Target, a C-type cytochrome from Pseudomonadota: MEARLRACVPCHGRQGEGTNNDYFPRLAGKPAGYLMNQLVAFRDGRRRYPPMNYLLEYLSDAYLRKIADYFAALRPLPLPQTVADVSPAVLARGRDLVTEGDQAQGVPPCSGCHGPKLTGMEPAIPGLAGLRAAYISAQLGAFRYGTRTAAAPDCMQLVAASLSESDVAAVAAWLASQPMPPDPSPVPKGSLPMPLGCGSEPQ

Starting design, an 83-residue minibinder: SREELEELAERIIEVAREVADRSPEVREKLEEVKENREKVIELLERHPELREWVKNVLKNAEPEDPEYWAYQIARITLKMLRQ

Computed backbone of the complex, before any changes:
Amino acid sequence: MEARLRACVPCHGRQGEGTNNDYFPRLAGKPAGYLMNQLVAFRDGRRRYPPMNYLLEYLSDAYLRKIADYFAALRPLPLPQTVADVSPAVLARGRDLVTEGDQAQGVPPCSGCHGPKLTGMEPAIPGLAGLRAAYISAQLGAFRYGTRTAAAPDCMQLVAASLSESDVAAVAAWLASQPMPPDPSPVPKGSLPMPLGCGSEPQ
Amino acid sequence: SREELEELAERIIEVAREVADRSPEVREKLEEVKENREKVIELLERHPELREWVKNVLKNAEPEDPEYWAYQIARITLKMLRQ
Repeated sequence: MEARLRACVPCHGRQGEGTNNDYFPRLAGKPAGYLMNQLVAFRDGRRRYPPMNYLLEYLSDAYLRKIADYFAALRPLPLPQTVADVSPAVLARGRDLVTEGDQAQGVPPCSGCHGPKLTGMEPAIPGLAGLRAAYISAQLGAFRYGTRTAAAPDCMQLVAASLSESDVAAVAAWLASQPMPPDPSPVPKGSLPMPLGCGSEPQ
Repeated sequence: SREELEELAERIIEVAREVADRSPEVREKLEEVKENREKVIELLERHPELREWVKNVLKNAEPEDPEYWAYQIARITLKMLRQ
């Protein structure tokens, strides 16, 4: 298994901890179904980042599944929180969007799918705790503009399209300011009444 | 800066040169990178995702697998050049 990881470790760390670089996020403890979906999406070009696309392009599904299972079994390391460099009003808006959504704008609460502690849901919904604000903003932009897609119906594209740019910044800032919960494990499959039907997480 | 981009292109060439005698595949990629050096510099300027990936790999890659990383850096750079 260690030889299979040589392509991953310089960027994501041997423990899947990620780096301070916004291109190389934490992998440790994410649901195996999510990681497999992302590896396939990178390999097939549905999620674009050329170094990942080309590193994975010749790898079989069986090989990708072994990578996904390895990182999913790792425990995420606690990371120091950064102090948000935004006003308290921006943080409060981000909190409200994540926990309550915005019915008038058609924005569902992020926690409705990603969990009340933002740890994700098995098999394929990732946790949001411990991610950097710039990474979160970049992924919402990628979903909005179609450079990252998920299985139809693509819930994250719908969510990203419903957020203004200022609301993207607010959500990203608030999520990045949240501590990693003591138990970062995803909640069990089917345990959340999701506000949208999502192809990546069929009920 | 342009000087930093030129230095990065030279580091790509240098790591490939260090292993080329042991790896025909790396030697082939080395020659193609050298032939396209200016275009590689322009590619690094236009693609911060490649630039940052190359810098990170050169900084953090396992010392015991230099042939693998020399090959992958050159291969992926040339793949992006040909897009």

The site is rich in prolines and aromatic rings. Binder helix 3 lies against target Pro10, Tyr23, Phe24, Tyr49 and Pro51, while helix 4 runs from target Arg6 and Ala7 across Leu55 to Pro50, Tyr54 and Glu57. All structures and binding effects here are inferred by computation, not observed. Each variant is compared with the reference, the best design so far, which at first is the starting design.

The first variant combines p.Glu62Phe and p.Gln72Arg. Binder Glu62 is a loop residue with no stable contact, and Gln72 in helix 4 rests on target Leu55. Due to these changes, the predicted interaction is severely undermined. No reliable bound arrangement emerges. A charge beside hydrophobic Leu55 may be costly, though the loop change could also contribute.

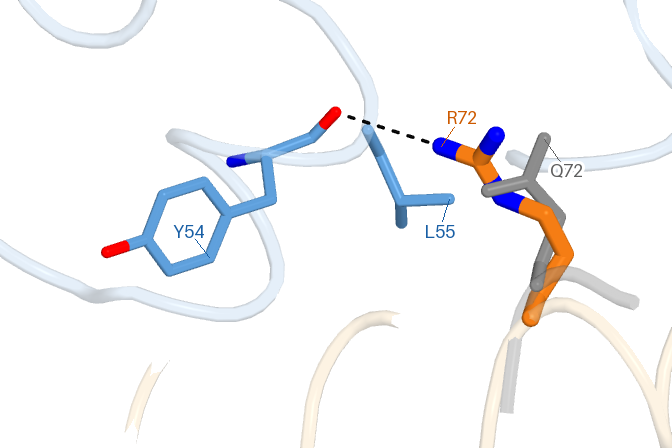
The p.Gln72Arg change near target Tyr54 and Leu55, with the old side chain gray, the new one orange and target residues blue. Only one of the repeated predictions is pictured each time, with dashes for its possible hydrogen bonds; the text goes by what most predictions agree on, which may be fewer bonds.

Next come p.Glu49Trp and p.Trp53Phe in helix 3. Binder Glu49 touches target Tyr23 and Tyr49, with a backbone hydrogen bond to the latter, and Trp53 covers target Pro51 and Leu55. Incorporating both is predicted to reduce affinity. Trp49 adds target Pro50 and Pro51 but loses the hydrogen bond, while Phe53 keeps its partners and adds target Cys11. The lost bond may outweigh the extra packing.

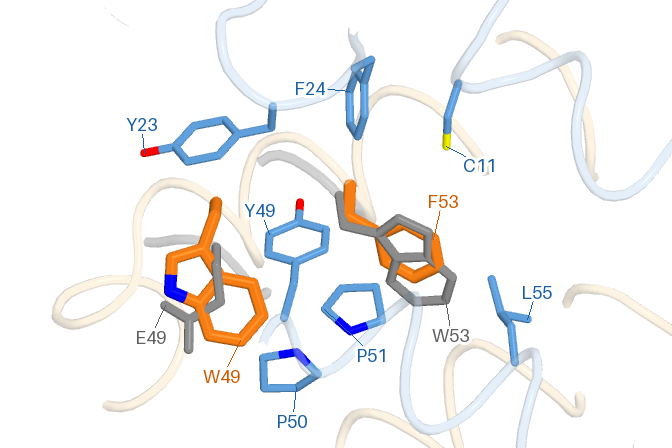
The p.Glu49Trp and p.Trp53Phe changes among target Cys11, Tyr23, Tyr49, Pro50, Pro51 and Leu55.

Another variant pairs p.Glu49Arg, at that same tyrosine contact, with p.Arg75Val. Binder Arg75 in helix 4 hydrogen-bonds to the backbone of target Tyr54 and forms a salt bridge with target Glu57. The expected effect on the binder's hold: much looser. The complex cannot be modelled with confidence, but valine can make neither polar interaction, a plausible part of the cost.

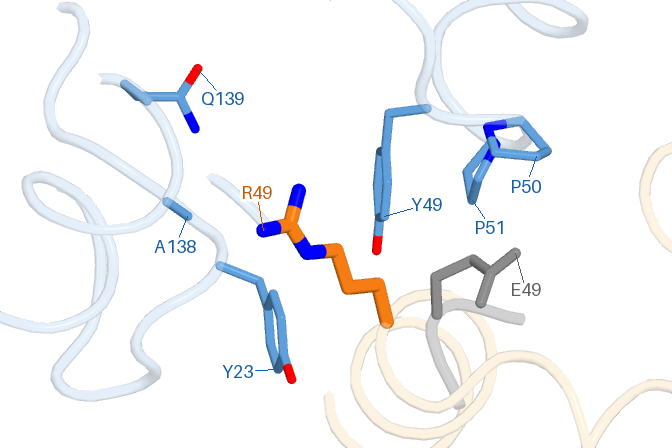
The p.Glu49Arg change with target Tyr23, Tyr49, Pro50 and Pro51.

With p.Glu49His and p.Glu62Val, the binder swaps the glutamate against the target tyrosines and the uninvolved one in the loop. Carrying these, it is predicted to be impaired in binding relative to the reference. His49 still touches both tyrosines but lacks the backbone hydrogen bond. Binder Trp53 and Asn60 also lose their packing against target Leu55 and Pro10, respectively, suggesting that helix 3 sits less snugly.

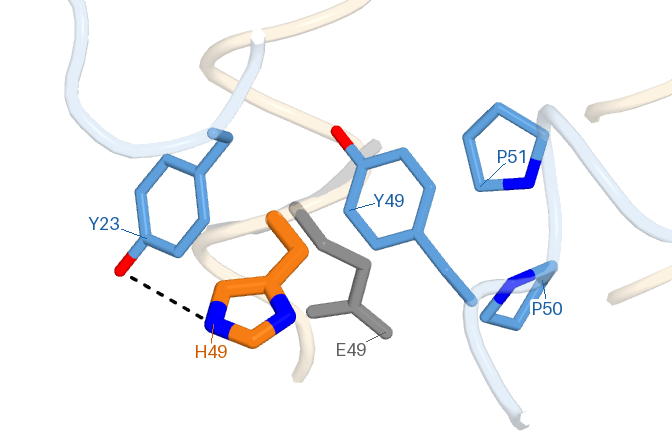
The p.Glu49His change beside target Tyr23, Tyr49, Pro50 and Pro51.

Now take p.Asn56Arg with the loop change p.Glu62Ala. Binder Asn56 in helix 3 hydrogen-bonds to the backbone of target Pro10 and touches target Phe24. Under these changes, computed affinity goes down. Arg56 keeps those contacts and reaches target Cys11 and Thr19, while binder Asn60 loses its packing against Pro10. The contacts do not readily explain the decline.

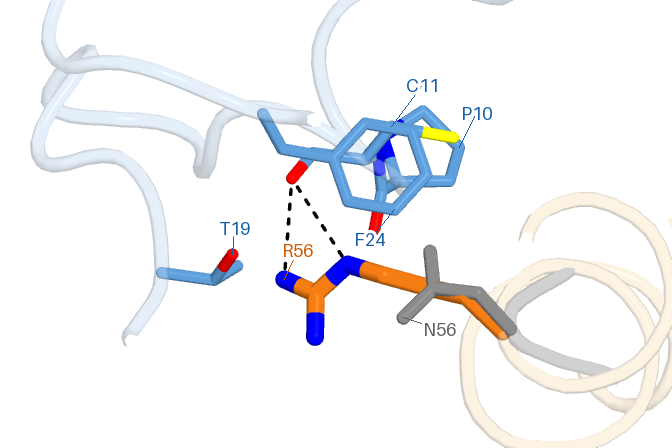
The p.Asn56Arg change among target Pro10, Cys11, Thr19 and Phe24.

The next pair is p.Glu49Leu, facing the target tyrosines, and p.Lys79Arg. Binder Lys79 in helix 4 lies against target Tyr54 and pairs with the charge of Glu57. Predicted binding after these changes is worse than that of the reference. Both new residues retain the old contacts, including the backbone hydrogen bond, so the cause is unclear.

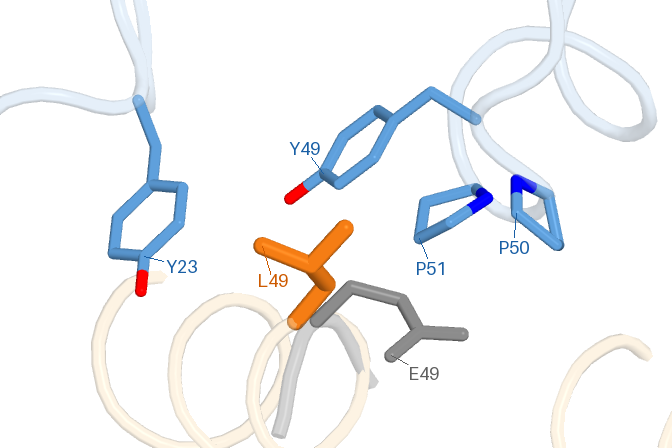
The p.Glu49Leu change near target Tyr23, Tyr49, Pro50 and Pro51.

The same two binder positions turn aromatic in p.Glu49Phe and p.Lys79Trp. Due to this pair, the modelled interaction is undermined. The binder's placement is uncertain, though tryptophan cannot supply the salt bridge to target Glu57, which may matter.

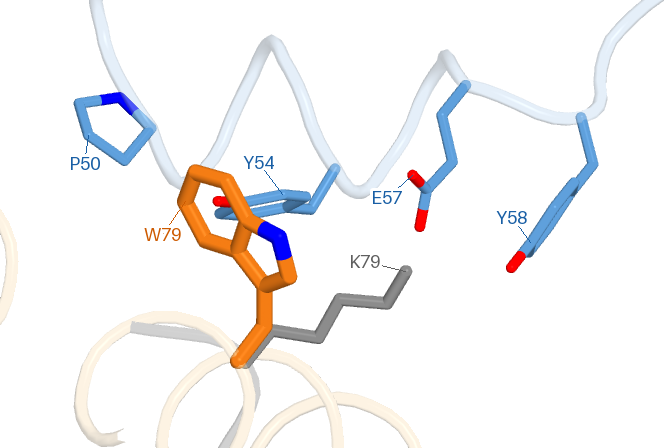
The p.Lys79Trp change, laid onto the reference pose, with target Pro50, Tyr54, Glu57 and Tyr58.

Then p.Glu49Leu returns with p.Ile76Phe. Binder Ile76 in helix 4 sits against target Tyr54 and Leu55. Incorporating these is expected to reduce affinity sharply. There is no trustworthy pose to inspect. Since Leu49 still allows docking in its other pairing, crowding by the larger ring at 76 is a reasonable suspect.

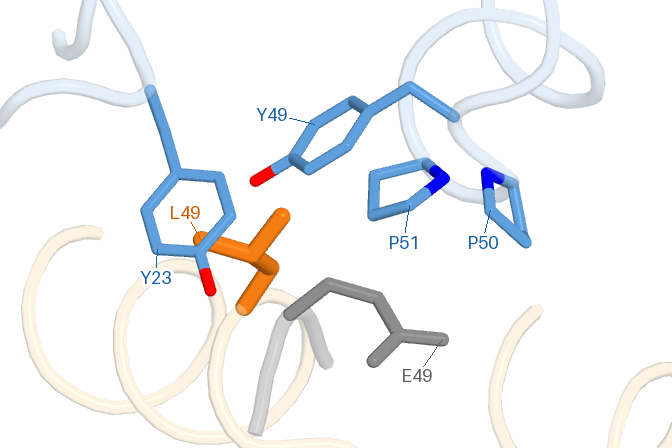
The p.Glu49Leu change, overlaid on the reference pose, beside target Tyr23, Tyr49, Pro50 and Pro51.

Consider p.Val57Glu and p.Met80Gln. Binder Val57 in helix 3 only grazes target Cys11, while Met80 in helix 4 rests on target Pro50 and Tyr54. The predicted effect on the binder's hold: far looser. No dependable complex results. Both changes put polar groups in place of hydrophobic ones, which probably makes this face harder to bury.

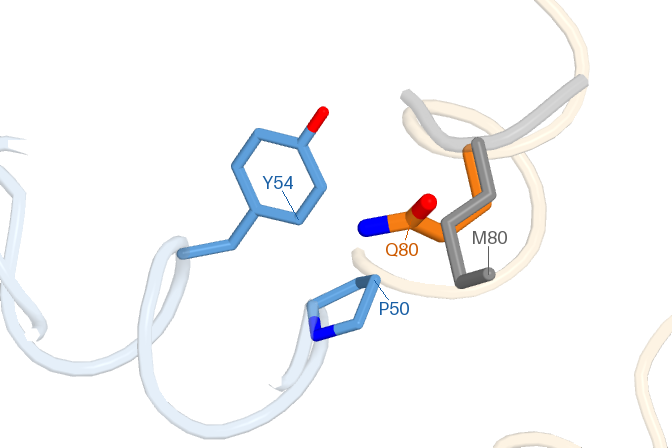
The p.Met80Gln change, placed on the reference pose, near target Pro50 and Tyr54.

In p.Glu52Lys and p.Trp53Ser, neighbours in helix 3 change together. Binder Glu52 leans on target Tyr23, and Trp53 on target Pro51 and Leu55. Carrying both changes, the binder is greatly impaired in computed binding. Its position is unresolved. Serine would likely leave the hydrophobic patch uncovered, although the charge reversal cannot be separated from that.

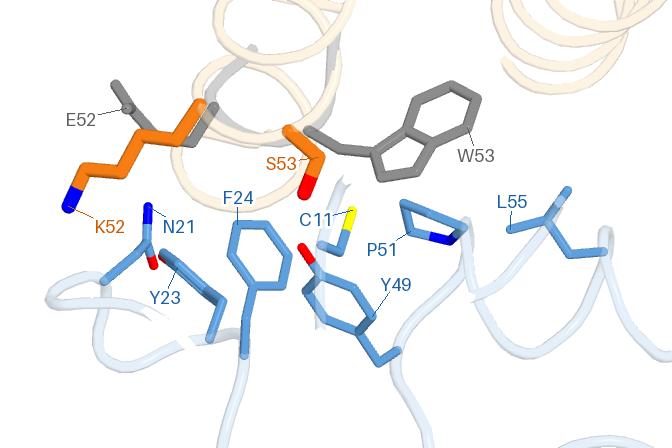
The p.Trp53Ser and p.Glu52Lys changes, laid onto the reference pose, with target Asn21, Tyr23, Pro51 and Leu55.

The changes p.Asn56Leu and p.Arg75Trp replace residues that hydrogen-bond to the target backbone at Pro10 and Tyr54, respectively. Under them, predicted affinity goes down steeply. The model settles on no convincing arrangement. Leucine has no side-chain donor and tryptophan no charge for target Glu57, so both helices may lose a polar anchor.

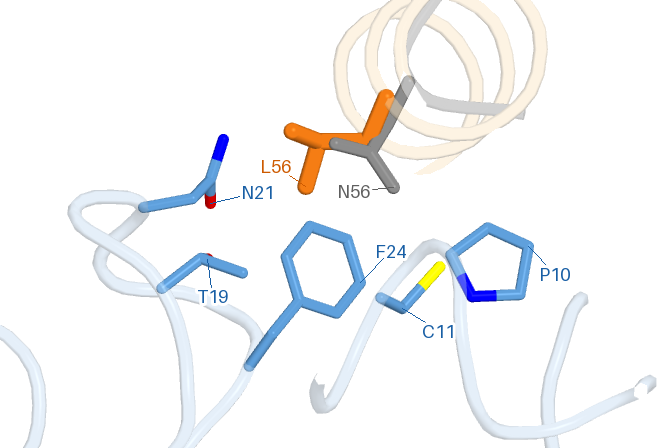
The p.Asn56Leu change among target Pro10, Cys11, Thr19, Asn21 and Phe24.

Next are p.Tyr68Asp and p.Trp69Met, early in helix 4. Binder Tyr68 covers target Arg6 and Ala7, and Trp69 spans target Ala7, Pro10 and Leu55. Modelled binding after these changes is worse than that of the reference. Asp68 only brushes Ala7, and Met69 makes no lasting contact. New contacts elsewhere, including a salt bridge from binder Glu64 to target Arg14, apparently do not repay the lost aromatic packing.

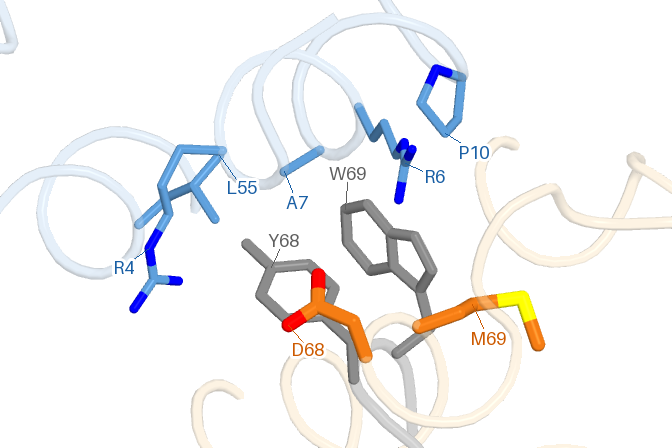
The p.Trp69Met and p.Tyr68Asp changes near target Arg6, Ala7, Pro10 and Leu55.

Further along helix 4, p.Gln72Ala and p.Arg75Tyr alter the residue on target Leu55 and the one holding target Tyr54 and Glu57. Due to these, the computed interaction is badly undermined. New contacts cannot be assigned reliably. As with the other Arg75 replacements, losing the salt bridge is a candidate cause, and alanine also offers Leu55 less surface.

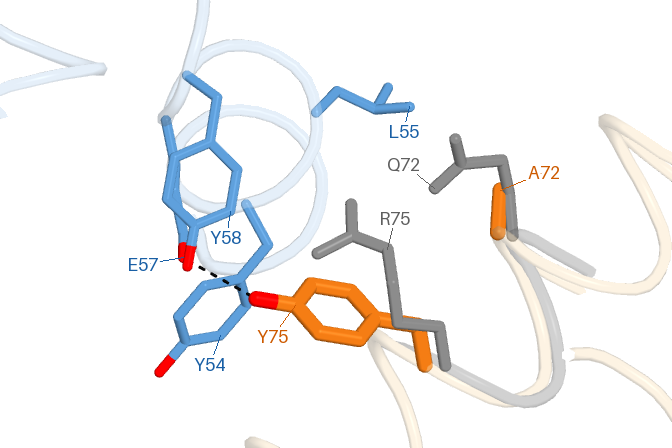
The p.Arg75Tyr and p.Gln72Ala changes with target Tyr54, Leu55, Glu57 and Tyr58.

The pair p.Tyr68Phe and p.Met80Ile alters both ends of helix 4, where it meets target Arg6 and Ala7, and target Pro50 and Tyr54. Incorporating them is predicted to reduce affinity. Both replacements keep the same partners, so the contacts offer no explanation.

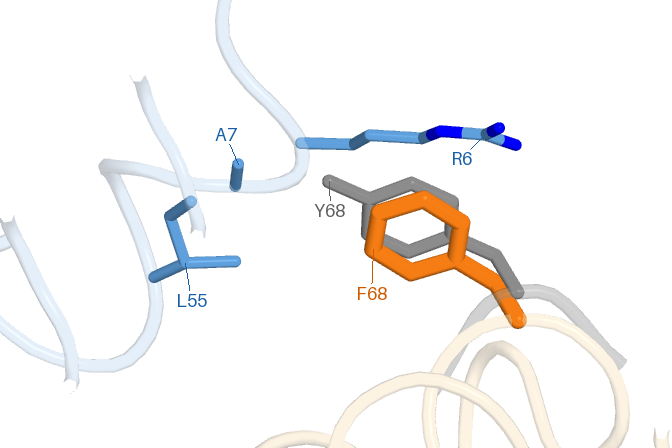
The p.Tyr68Phe change beside target Arg6, Ala7 and Leu55.

Another variant joins p.Glu49Phe, against target Tyr23 and Tyr49, with p.Ile76Leu, against target Tyr54 and Leu55. The expected effect on the binder's hold: much looser. No credible docking is found. Isoleucine's particular shape may matter, but the other Phe49 variant also lacks a reliable pose, so either change could be responsible.

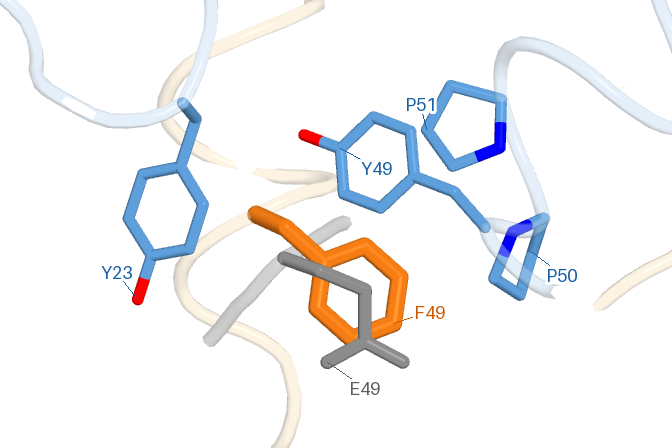
The p.Glu49Phe change with target Tyr23, Tyr49, Pro50 and Pro51.

Now p.Trp53Phe returns with p.Asn56Gln. Binder Trp53 touches target Pro51 and Leu55, and Asn56 engages target Pro10 and Phe24. Carrying this pair, the binder is greatly improved in predicted binding, and the variant becomes the reference. Both new residues keep the old contacts and add target Cys11. Elsewhere, binder Glu52 gains a hydrogen bond to target Asn21, Glu64 a salt bridge to target Arg14, and Ile76 contact with target Pro51. A smaller ring beside a longer amide may let the helices seat better. Phe53 also appears in a losing pair and Gln56 is never tested alone, so the credit belongs to the combination.

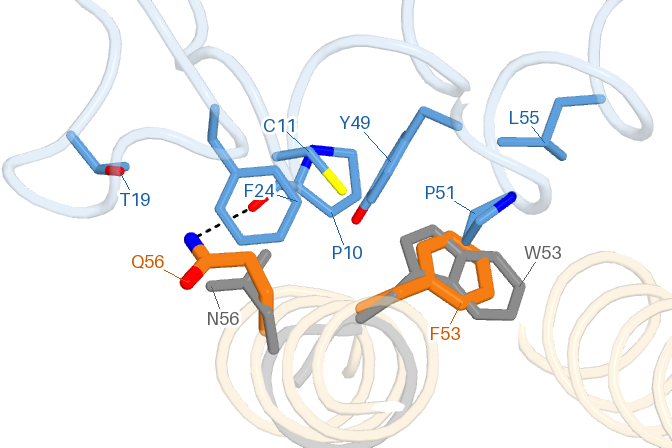
The p.Trp53Phe and p.Asn56Gln changes among target Pro10, Cys11, Phe24, Pro51 and Leu55.

On this reference come p.Glu52Leu and p.Phe53His. Binder Glu52 engages target Asn21 and Tyr23, while Phe53 covers target Cys11, Pro51 and Leu55. Under these changes, computed affinity goes down sharply. The bound geometry is uncertain. Leucine's side chain cannot hydrogen-bond to Asn21, and histidine is probably too polar for the hydrophobic patch.

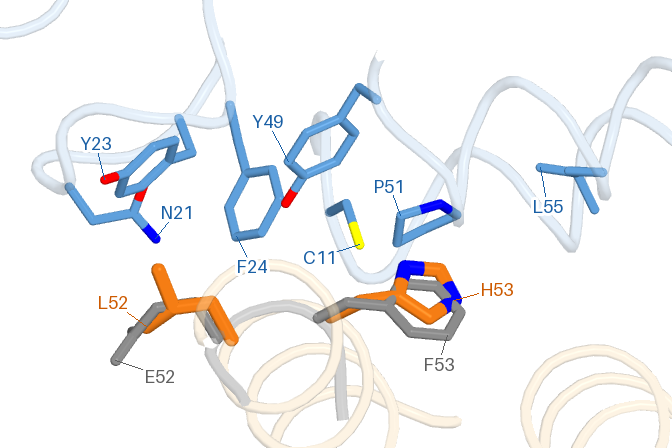
The p.Phe53His and p.Glu52Leu changes near target Cys11, Asn21, Tyr23, Pro51 and Leu55.

The same reference then takes p.Asp65Ser and p.Pro66Lys, where the loop enters helix 4. Neither old residue holds a steady contact here, although binder Asp65 pairs with target Arg6 in the starting design. Predicted binding after these changes is better than that of the reference, and both are kept. Ser65 just skims Arg6, and Lys66 has no stable partner. Binder Trp69 gains a hydrogen bond to the backbone of Arg6, binder Glu62 takes over from Glu64 in pairing with target Arg14, and binder Asn60 loses its hydrogen bond to target Pro10. The benefit looks indirect, perhaps from a rearranged loop, and cannot be assigned to either change alone.

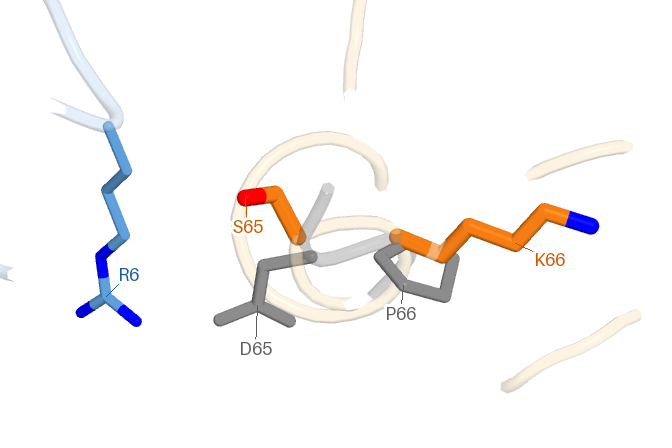
The p.Asp65Ser and p.Pro66Lys changes with target Arg6.

The best design overall carries p.Trp53Phe, p.Asn56Gln, p.Asp65Ser and p.Pro66Lys. It has a confidently modelled interface and is predicted to bind far better than the start.

Final sequence: SREELEELAERIIEVAREVADRSPEVREKLEEVKENREKVIELLERHPELREFVKQVLKNAEPESKEYWAYQIARITLKMLRQ

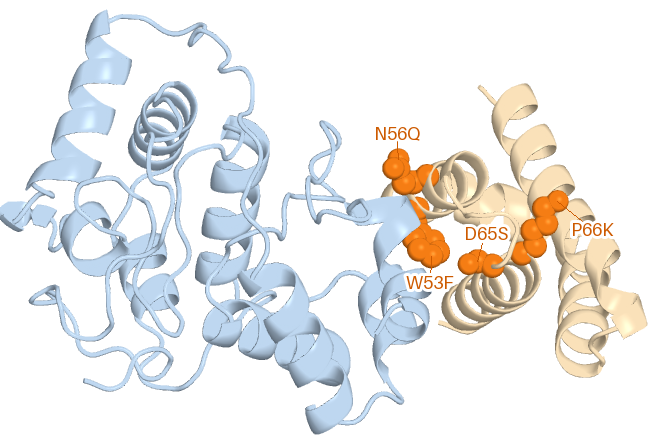
The whole final complex, with the target pale blue, the binder pale orange and side chains that differ from the start as orange spheres.

For this target, the predictions favor a closely fitted hydrophobic centre. Binder Phe53, Trp69, Ile76 and Met80 together cover target Pro10, Cys11, Pro50, Pro51, Tyr54 and Leu55, with binder Tyr68 and Gln72 packing alongside. Phenylalanine at 53 does best together with glutamine at 56, whose amide reaches the backbone of target Pro10.

Around that centre, they favor matched polar groups: Arg75 and Lys79 for target Glu57, Glu52 for target Asn21, Gln83 for target Tyr54, and a loop glutamate for target Arg14, with Ser65 and Lys66 leading into helix 4. Binder Glu49 is best left against target Tyr23 and Tyr49, since every variant replacing it fares worse.

The predictions argue against small or polar residues at binder position 53, polar replacements at 57 and 80, reshaping Ile76, giving up the charge at 75, and stripping the aromatics from 68 and 69. Changes always come in pairs here, so each of these single-position preferences remains an inference.